Nanobody mutations against a DUF6968 domain-containing protein

The target, a DUF6968 domain-containing protein from Niastella: MRTYIAERTLYLKNADEEVKEVNLGIGQPYYREEGNWACPIQLIGLFENLSDVPGEDSFQALMLAQNLARTLLNALVEKGWSVYCFEDKEVDVDTLFKVGI

The starting nanobody binder, numbered sequentially rather than by an antibody scheme: QVQLQESGGGLVQAGGSLRLSCAASGNISSIFAMGWYRQAPGKERELVASIISSGLAIYADSVKGRFTISRDNAKNTVYLQMNSLKPEDTAVYYCAAVQDILEWIDIYDPDSVKYWGQGTQVTVSS

Predicted starting complex, target first:
Amino acid sequence: MRTYIAERTLYLKNADEEVKEVNLGIGQPYYREEGNWACPIQLIGLFENLSDVPGEDSFQALMLAQNLARTLLNALVEKGWSVYCFEDKEVDVDTLFKVGI
Amino acid sequence: QVQLQESGGGLVQAGGSLRLSCAASGNISSIFAMGWYRQAPGKERELVASIISSGLAIYADSVKGRFTISRDNAKNTVYLQMNSLKPEDTAVYYCAAVQDILEWIDIYDPDSVKYWGQGTQVTVSS
Repeated sequence: MRTYIAERTLYLKNADEEVKEVNLGIGQPYYREEGNWACPIQLIGLFENLSDVPGEDSFQALMLAQNLARTLLNALVEKGWSVYCFEDKEVDVDTLFKVGI
Repeated sequence: QVQLQESGGGLVQAGGSLRLSCAASGNISSIFAMGWYRQAPGKERELVASIISSGLAIYADSVKGRFTISRDNAKNTVYLQMNSLKPEDTAVYYCAAVQDILEWIDIYDPDSVKYWGQGTQVTVSS
């Protein structure tokens, strides 16, 4: 629906050999008439119809959208899912979001 | 323990609107998300919408653009504004509360729900 400024495909696998393809997208923050900002997010494969992430300014909305994606993926890892950038390359979620500390 | 109290159901003509309310009481600090599910006769209970305290929401495909979930954090109350109602929206609507993010990521599965309300009937006639 929206134009995303960053996108990434991930593959999630659990112990029962179930696989989910997850399309992560972060959109351009925008100002809303309610007087705050919002950042579009997608996690297709997990949630189909997420509302945009609200924030007090464009920077905060963007950072909260990124943090939401990270937090949700970490919850899936806690439930026994492994995250892959390719079908055979497992990655650590926090490393995925914090390249080059 | 958490108690959920629904109100606002009823009979409405197709194209009309209703607003459901659900107030939470008890140990409300243990609630991560609140929302609405519905169950039509002969059907399984299905997600309608869910909202977390920040205002982030999820909607079922069948209601997106017609229903809006909102939350009053001071009153621990969630609302479901239902516009452009259709006969297929006829169901018992249940308020639901989910305890943590681990359950919320499985929100499409009603087994993820920790607390249920008693349900309120919504009937949409043509």

All structures and binding outcomes here are computed predictions, and none has been measured.

1. Is the binder's I58L/D106E variant likely to gain or lose affinity for the target? It is likely to gain. In CDR2, L58 keeps isoleucine's contacts with the target's loop residues F47 and L50 and also reaches N49, while the binder's framework D61 settles against target E48. In CDR3, E106 only grazes the target's K79, where D106 formed a salt bridge, and binder L102 loses its backbone hydrogen bond to that lysine. A closer fit along the loop may outweigh these losses, though neither mutation is tested alone. This variant becomes the working design.

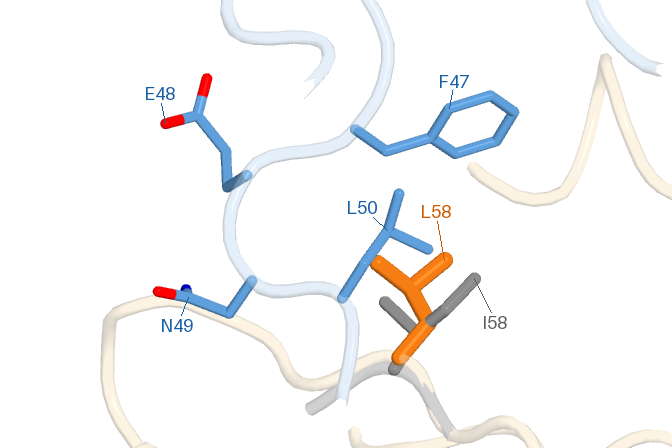
I58L beside target F47, E48, N49 and L50, with the old side chain gray, the new one orange and the target's residues blue. In every panel, a dashed line is a polar contact in that particular model; only those that persist from model to model count as bonds in the text.

2. Does the Y59N/L102F/W104T/I105S variant gain or lose affinity compared with the working design? It is predicted to lose a great deal, and no reliable bound structure emerges. In the working design, CDR2's Y59 pairs its backbone with the target's N49, while CDR3's L102, W104 and I105 cover target F47 and the helix from L72 to K79. Small, polar threonine and serine probably leave that largely hydrophobic surface poorly covered.

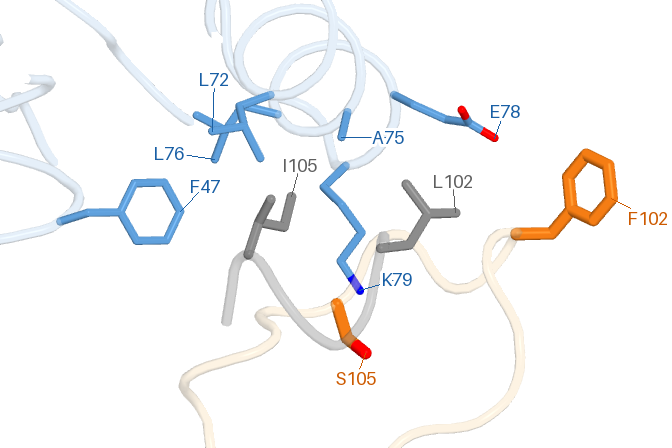
I105S and L102F, laid onto the earlier pose, near target F47, L72, A75, L76, E78 and K79.

3. What does L58R/Y59D do to the interaction with the target? It loosens it in the model, and the binder shifts. R58 still lies against the target's F47 and L50 but loses N49, and D59 gives up the backbone pairing with N49. Binder D61 loses its hydrogen bond there too. Charges at these positions may disturb the fit along the loop, and a new salt bridge from binder D100 to target K79 does not make up for it.

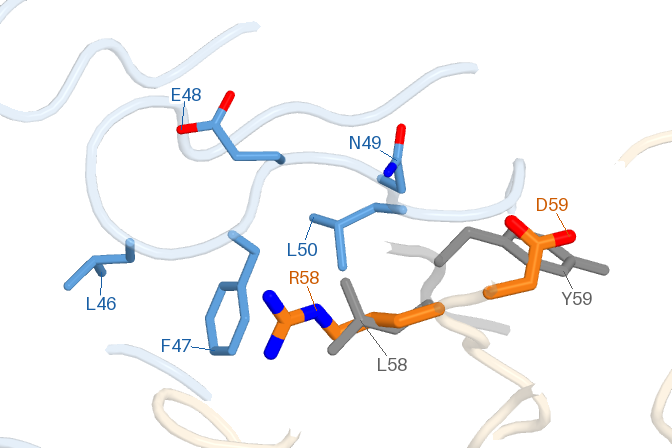
L58R and Y59D beside the target loop from L46 to L50.

4. Would E106W/Y108I tighten or loosen the grip on the target? It is expected to loosen it sharply, leaving no dependable placement for the binder. E106 has little contact to lose, but Y108, also in CDR3, rests on the target's F47 and hydrogen-bonds to the backbone of target E48. Isoleucine has neither the ring nor the hydroxyl for that role, and a bulky tryptophan at 106 may add to the trouble.

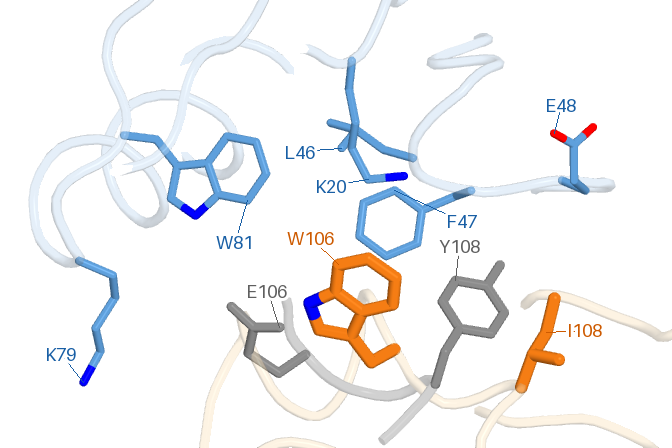
Y108I and E106W with target K20, L46, F47, E48, K79 and W81.

5. If we swap in L58I/Y108P, does the binder hold on any differently? Yes, its predicted hold weakens. Returning to isoleucine at 58 gives up the contact with the target's N49, and P108 makes no lasting contact in place of tyrosine's with F47 and E48. Binder I105 also comes away from target K79. Proline may constrain CDR3 as well as removing a useful side chain.

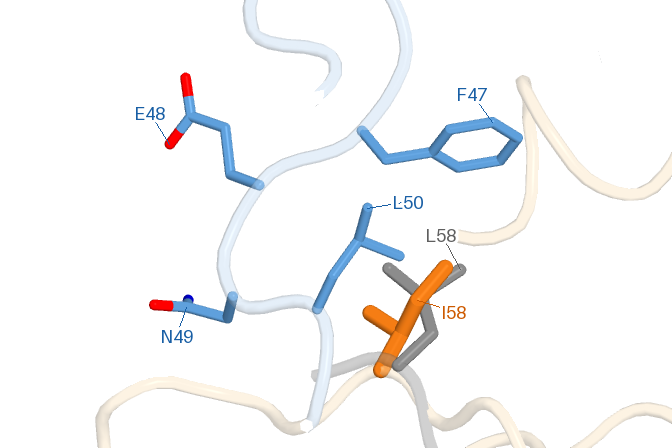
L58I beside target F47, E48, N49 and L50.

6. Is the L102F/I105D variant likely to gain or lose affinity? It is likely to lose heavily, and the modelling settles on no convincing complex. The binder's I105 normally sits among the target's F47, A75, L76 and K79. Burying an aspartate there would probably be costly, even with a lysine nearby. F102 also puts a larger ring where leucine meets the target helix, so both may contribute.

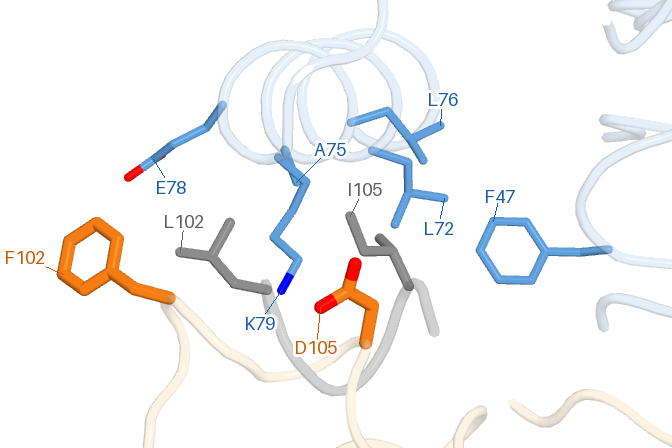
I105D and L102F, laid onto the earlier pose, near target F47, L72, A75, L76, E78 and K79.

7. Does L102V/I105L gain or lose affinity against the working design? It loses computed affinity, and the binder sits differently. The shorter V102 keeps the target's K79 but loses A75 and E78. L105 leaves the helix for target L46 and W81, while still touching F47. Binder Y59 loses its backbone pairing with target N49, and the salt bridge from binder D100 to K79 appears again. Both replacements are hydrophobic, which suggests that shape matters here too.

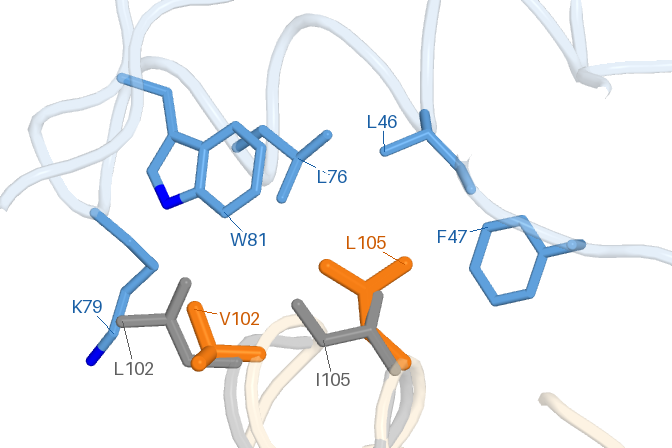
I105L and L102V, with the old binder laid onto the new pose, near target L46, F47, L76, K79 and W81.

8. What does L56M/L58N do to the interaction? The prediction is a looser one. In CDR2, M56 keeps leucine's contact with the target's L68 and adds V53, while N58 keeps F47 and L50 but loses N49. Over in CDR3, I105 gains target L72 but loses A75 and K79, and L102 loses E78. A polar amide is probably a poorer partner for F47 and L50 than leucine, though methionine's part cannot be separated out.

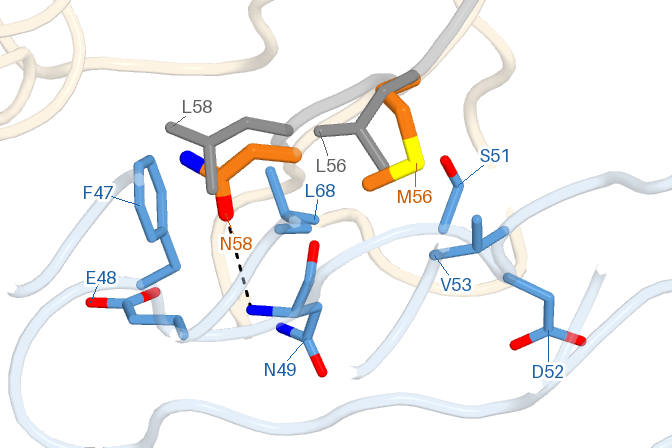
L56M and L58N with target F47, E48, N49, S51, D52, V53 and L68.

9. Would L56I/L58Y tighten or loosen the grip? It is predicted to loosen it greatly, with no trustworthy binding position. These leucines touch the target's L68 and its F47 to L50 stretch, and they flank binder A57, whose backbone pairs with target S51. A side chain that branches earlier at 56, or a large ring at 58, could upset that arrangement.

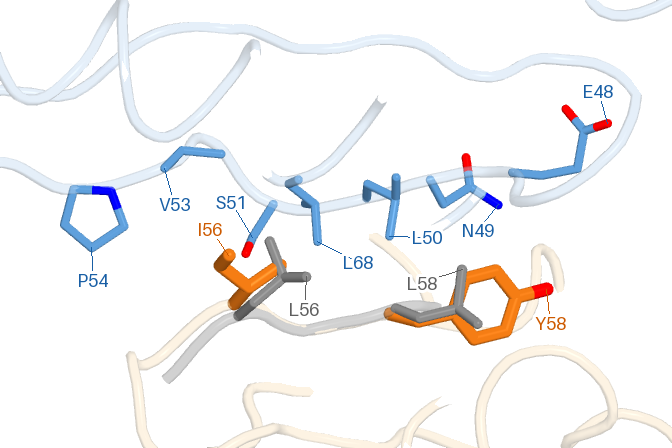
L58Y and L56I with target E48, N49, L50, S51, V53, P54 and L68.

10. If we swap in G55E/A57L/Y59R/Y108W, does the binder hold on differently? Yes, its modelled hold is far weaker, and its placement is uncertain. G55 lightly touches the target's S51, A57 and Y59 pair with the backbone at S51 and N49, and Y108 meets F47 and E48. Backbone bonds can survive a mutation in principle, but these larger or charged side chains may keep the chains from lining up. No single mutation can be blamed.

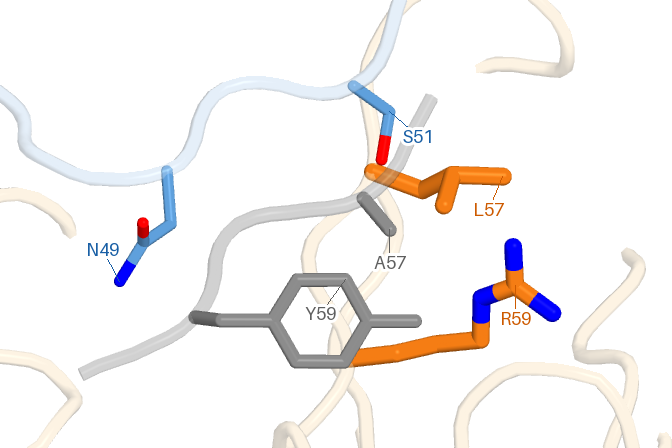
A57L and Y59R beside target N49 and S51.

11. Is G55D/L56E/I105L/Y108F likely to gain or lose affinity? A large loss is likely, and no clear complex forms in the model. The variant puts adjacent acids into CDR2, one replacing the leucine that rests on the target's hydrophobic L68. F108 lacks the hydroxyl that probably bonds to target E48, and L105 has already appeared in a variant that slid off the helix. Any of these could contribute.

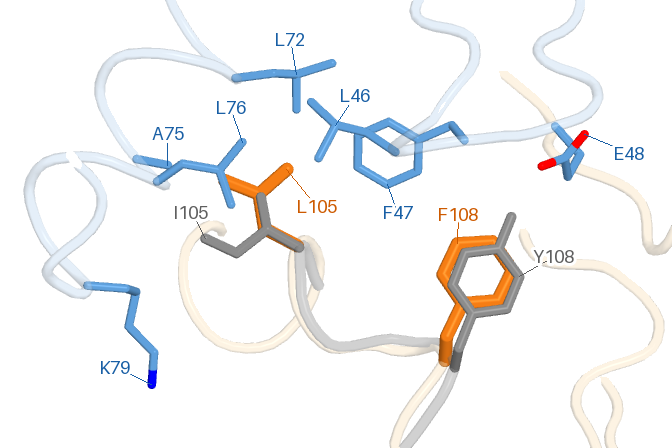
I105L and Y108F, laid onto the earlier pose, near target L46, F47, E48, L72, A75, L76 and K79.

12. Does G55A/L56K/Y59L/I105N gain or lose affinity relative to the working design? It is predicted to lose badly, with no credible bound arrangement. K56 brings a charge to the position facing the target's L68, and N105 brings an amide to the one facing F47 and L76. Losing hydrophobic cover in both places is a plausible cause, and the changes at 55 and 59 may also disturb CDR2 along the target loop.

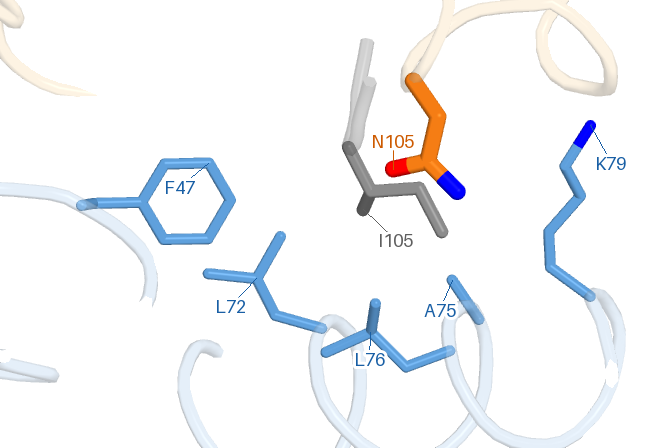
I105N, laid onto the earlier pose, among target F47, L72, A75, L76 and K79.

13. What does Y59G/L102T/I105R/E106R do to the interaction? It loosens it severely in the prediction, and the binder finds no reliable seat. T102 and R105 replace hydrophobic side chains that lie on the target helix, and both arginines bring positive charge toward the target's K79. Glycine may also make the backbone that pairs with target N49 too flexible.

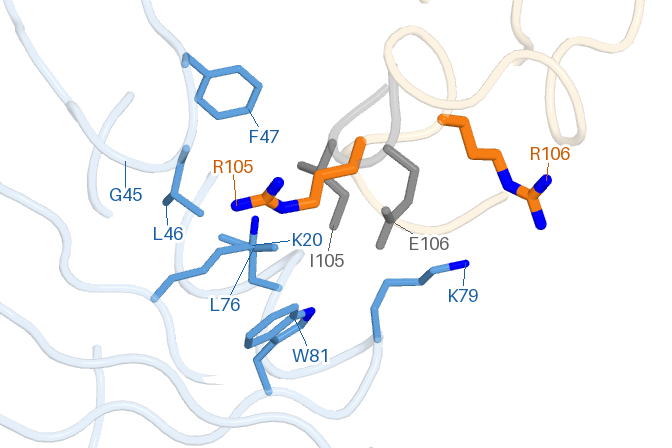
I105R and E106R, laid onto the earlier pose, near target K20, L46, F47, L76, K79 and W81.

14. Would S54E/I105V tighten or loosen the grip? It is expected to tighten it. V105 keeps isoleucine's contacts with the target's F47, A75 and L76, losing only K79. Position 54 in CDR2 makes no lasting contact before or after, but nearby G55 gains a backbone hydrogen bond to target S51, and L56 moves from target L68 to V53. Valine keeps isoleucine's early branch with less bulk and may sit more easily, although E54 could be helping indirectly. This becomes the working design.

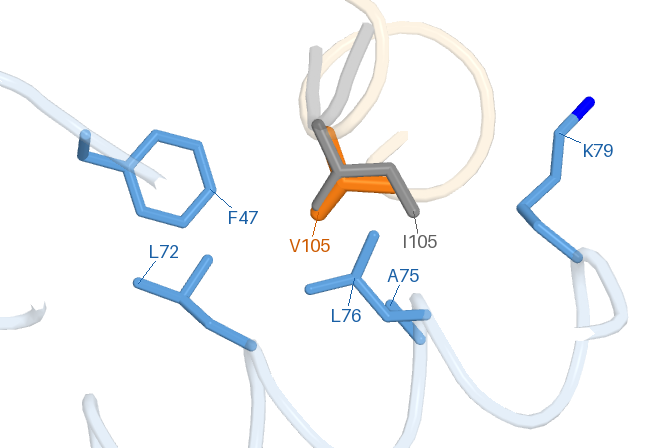
I105V among target F47, L72, A75, L76 and K79.

15. If we swap in Y59G/V105F, does the binder hold on any differently? Yes, it is predicted to lose much of its hold. F105 keeps the target's F47 but trades A75 and L76 for K20, L46 and W81, as though the ring is too large for valine's place. G59 retains a hydrogen bond to target N49 but loses the backbone-to-backbone pairing, and binder L58 also comes away from N49.

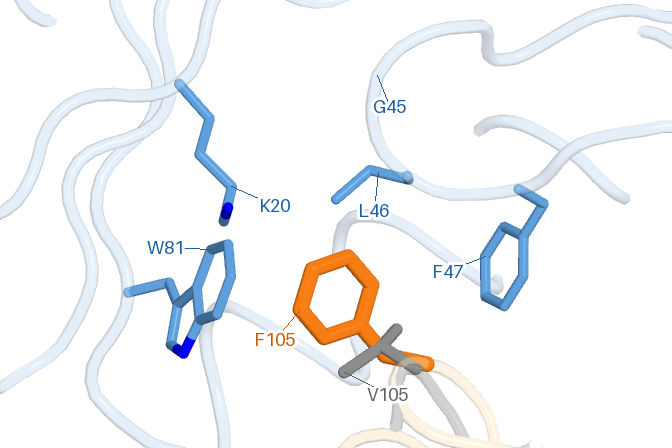
V105F, with the old binder laid onto the new pose, near target K20, G45, L46, F47 and W81.

16. Is I28V/S53R/E54I/L102I likely to gain or lose affinity? It is likely to gain. I102 keeps leucine's contacts with the target's A75, E78 and K79, and I54 now brushes V53, P54 and L68. Binder I52 and L56 pick up target L68, and L56 adds L50. Binder D61 moves away from the like-charged target E48, though G55 loses its bond to S51. Fuller hydrophobic cover around L68 may explain the gain, while the contacts reveal no role for V28 in CDR1 or R53 in CDR2. All four mutations pass into the working design.

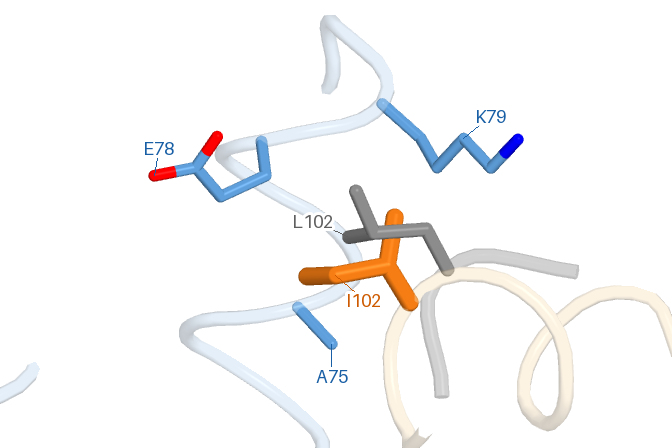
L102I against target A75, E78 and K79.

17. Does Y59F/V105F gain or lose affinity compared with the working design? The model shows a steep loss and a displaced binder. F59 preserves the backbone bonds to the target's N49. F105, however, abandons F47, L72, A75 and L76 for K20, L46 and W81, and binder I101 loses target T71. The salt bridge from binder D100 to target K79 returns. Since F105 leaves the helix in both variants that carry it, its bulk is the likelier cause.

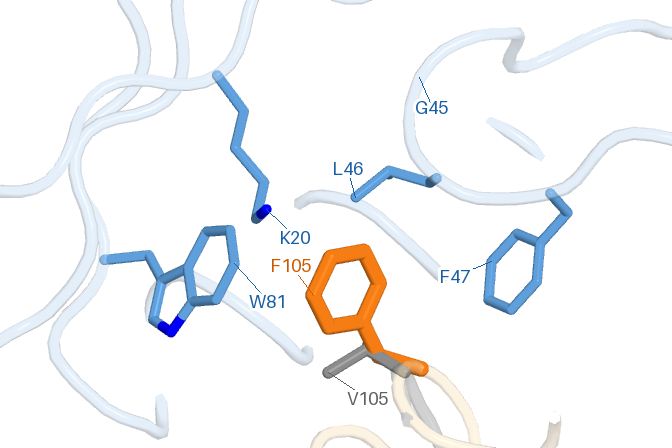
V105F, with the old binder laid onto the new pose, beside target K20, G45, L46, F47 and W81.

18. What does I54E/Q99L do to the interaction? It is predicted to loosen it greatly, and the binder moves. E54 lies against the target's L68, which binder I52 no longer touches. Binder L56 loses target V53, I101 trades T71 for L76, and D100 again pairs with K79. Glutamate at 54 was part of an earlier improvement, so it is not harmful in every setting. Position 99 has no lasting target contact before or after, but L99 may reshape CDR3. The contacts do not settle the cause.

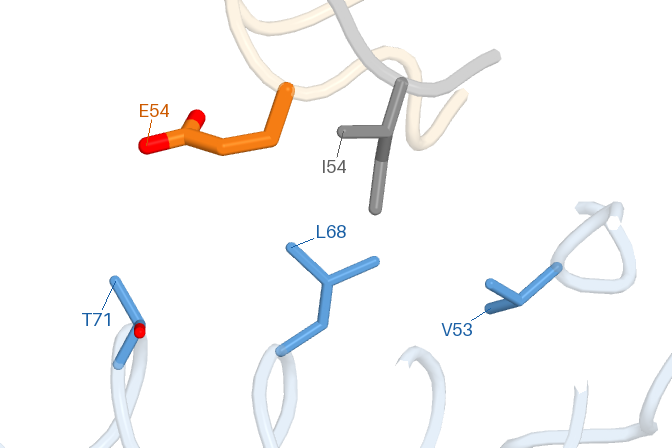
I54E near target V53, L68 and T71.

19. Would A57Y/I101Q tighten or loosen the grip? It is expected to loosen it drastically, and no bound structure can be trusted. Tyrosine adds a large ring where the binder's A57 pairs with the backbone of target S51. Glutamine puts a polar group where CDR3's I101 lies on the target's T71, L72 and A75. Crowding at the first site or lost hydrophobic cover at the second could account for it.

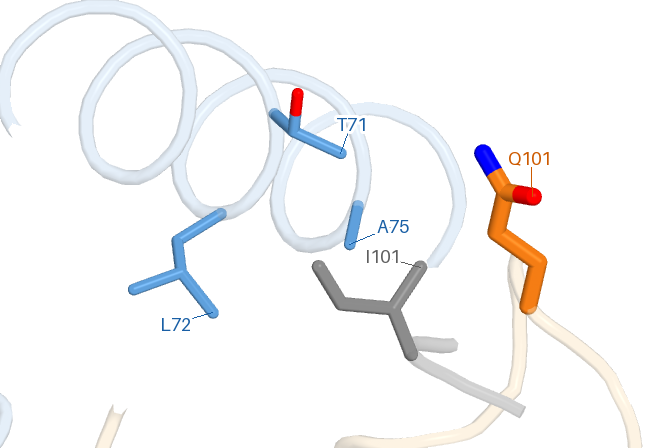
I101Q, laid onto the earlier pose, against target T71, L72 and A75.

The best design overall is variant 16, which carries I28V, S53R, S54I, I58L, L102I, I105V and D106E. Its modelled interface is confident, and it is predicted to bind far better than the starting nanobody.

Its sequence: QVQLQESGGGLVQAGGSLRLSCAASGNVSSIFAMGWYRQAPGKERELVASIIRIGLALYADSVKGRFTISRDNAKNTVYLQMNSLKPEDTAVYYCAAVQDIIEWVEIYDPDSVKYWGQGTQVTVSS

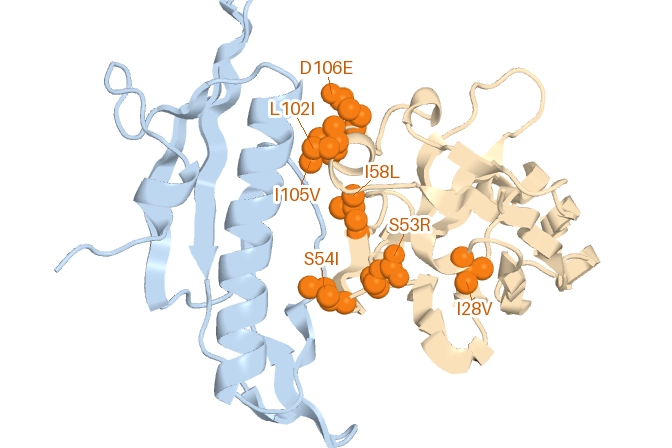
The final complex, with the target pale blue, the binder pale orange and the side chains that differ from the start as orange spheres.

The predictions favor a binder that covers the target's F47 and the neighbouring helix with well-fitted hydrophobic side chains. In CDR3 these are I101, I102, W104 and a compact, early-branching residue at 105, with valine in the best design. In CDR2, they favor aliphatic I52, L56 and L58 against target F47, L50, V53 and L68. They also favor keeping the hydrogen bonds along the target loop: a small A57 and an aromatic Y59 pairing with the backbone at S51 and N49, framework D61 and K64 bonding to N49, and Y108 reaching the backbone of E48.

Because every variant combines mutations, the preferences at single positions are inferences. The predictions weigh against polar or charged residues at binder positions 56, 58, 101, 104 and 105, against leucine or phenylalanine at 105, against bulk at 57, and against replacing Y108. A salt bridge to the target's K79 appears dispensable: the starting one is lost in an improved variant, and the one from binder D100 shows up only in shifted complexes predicted to bind more weakly.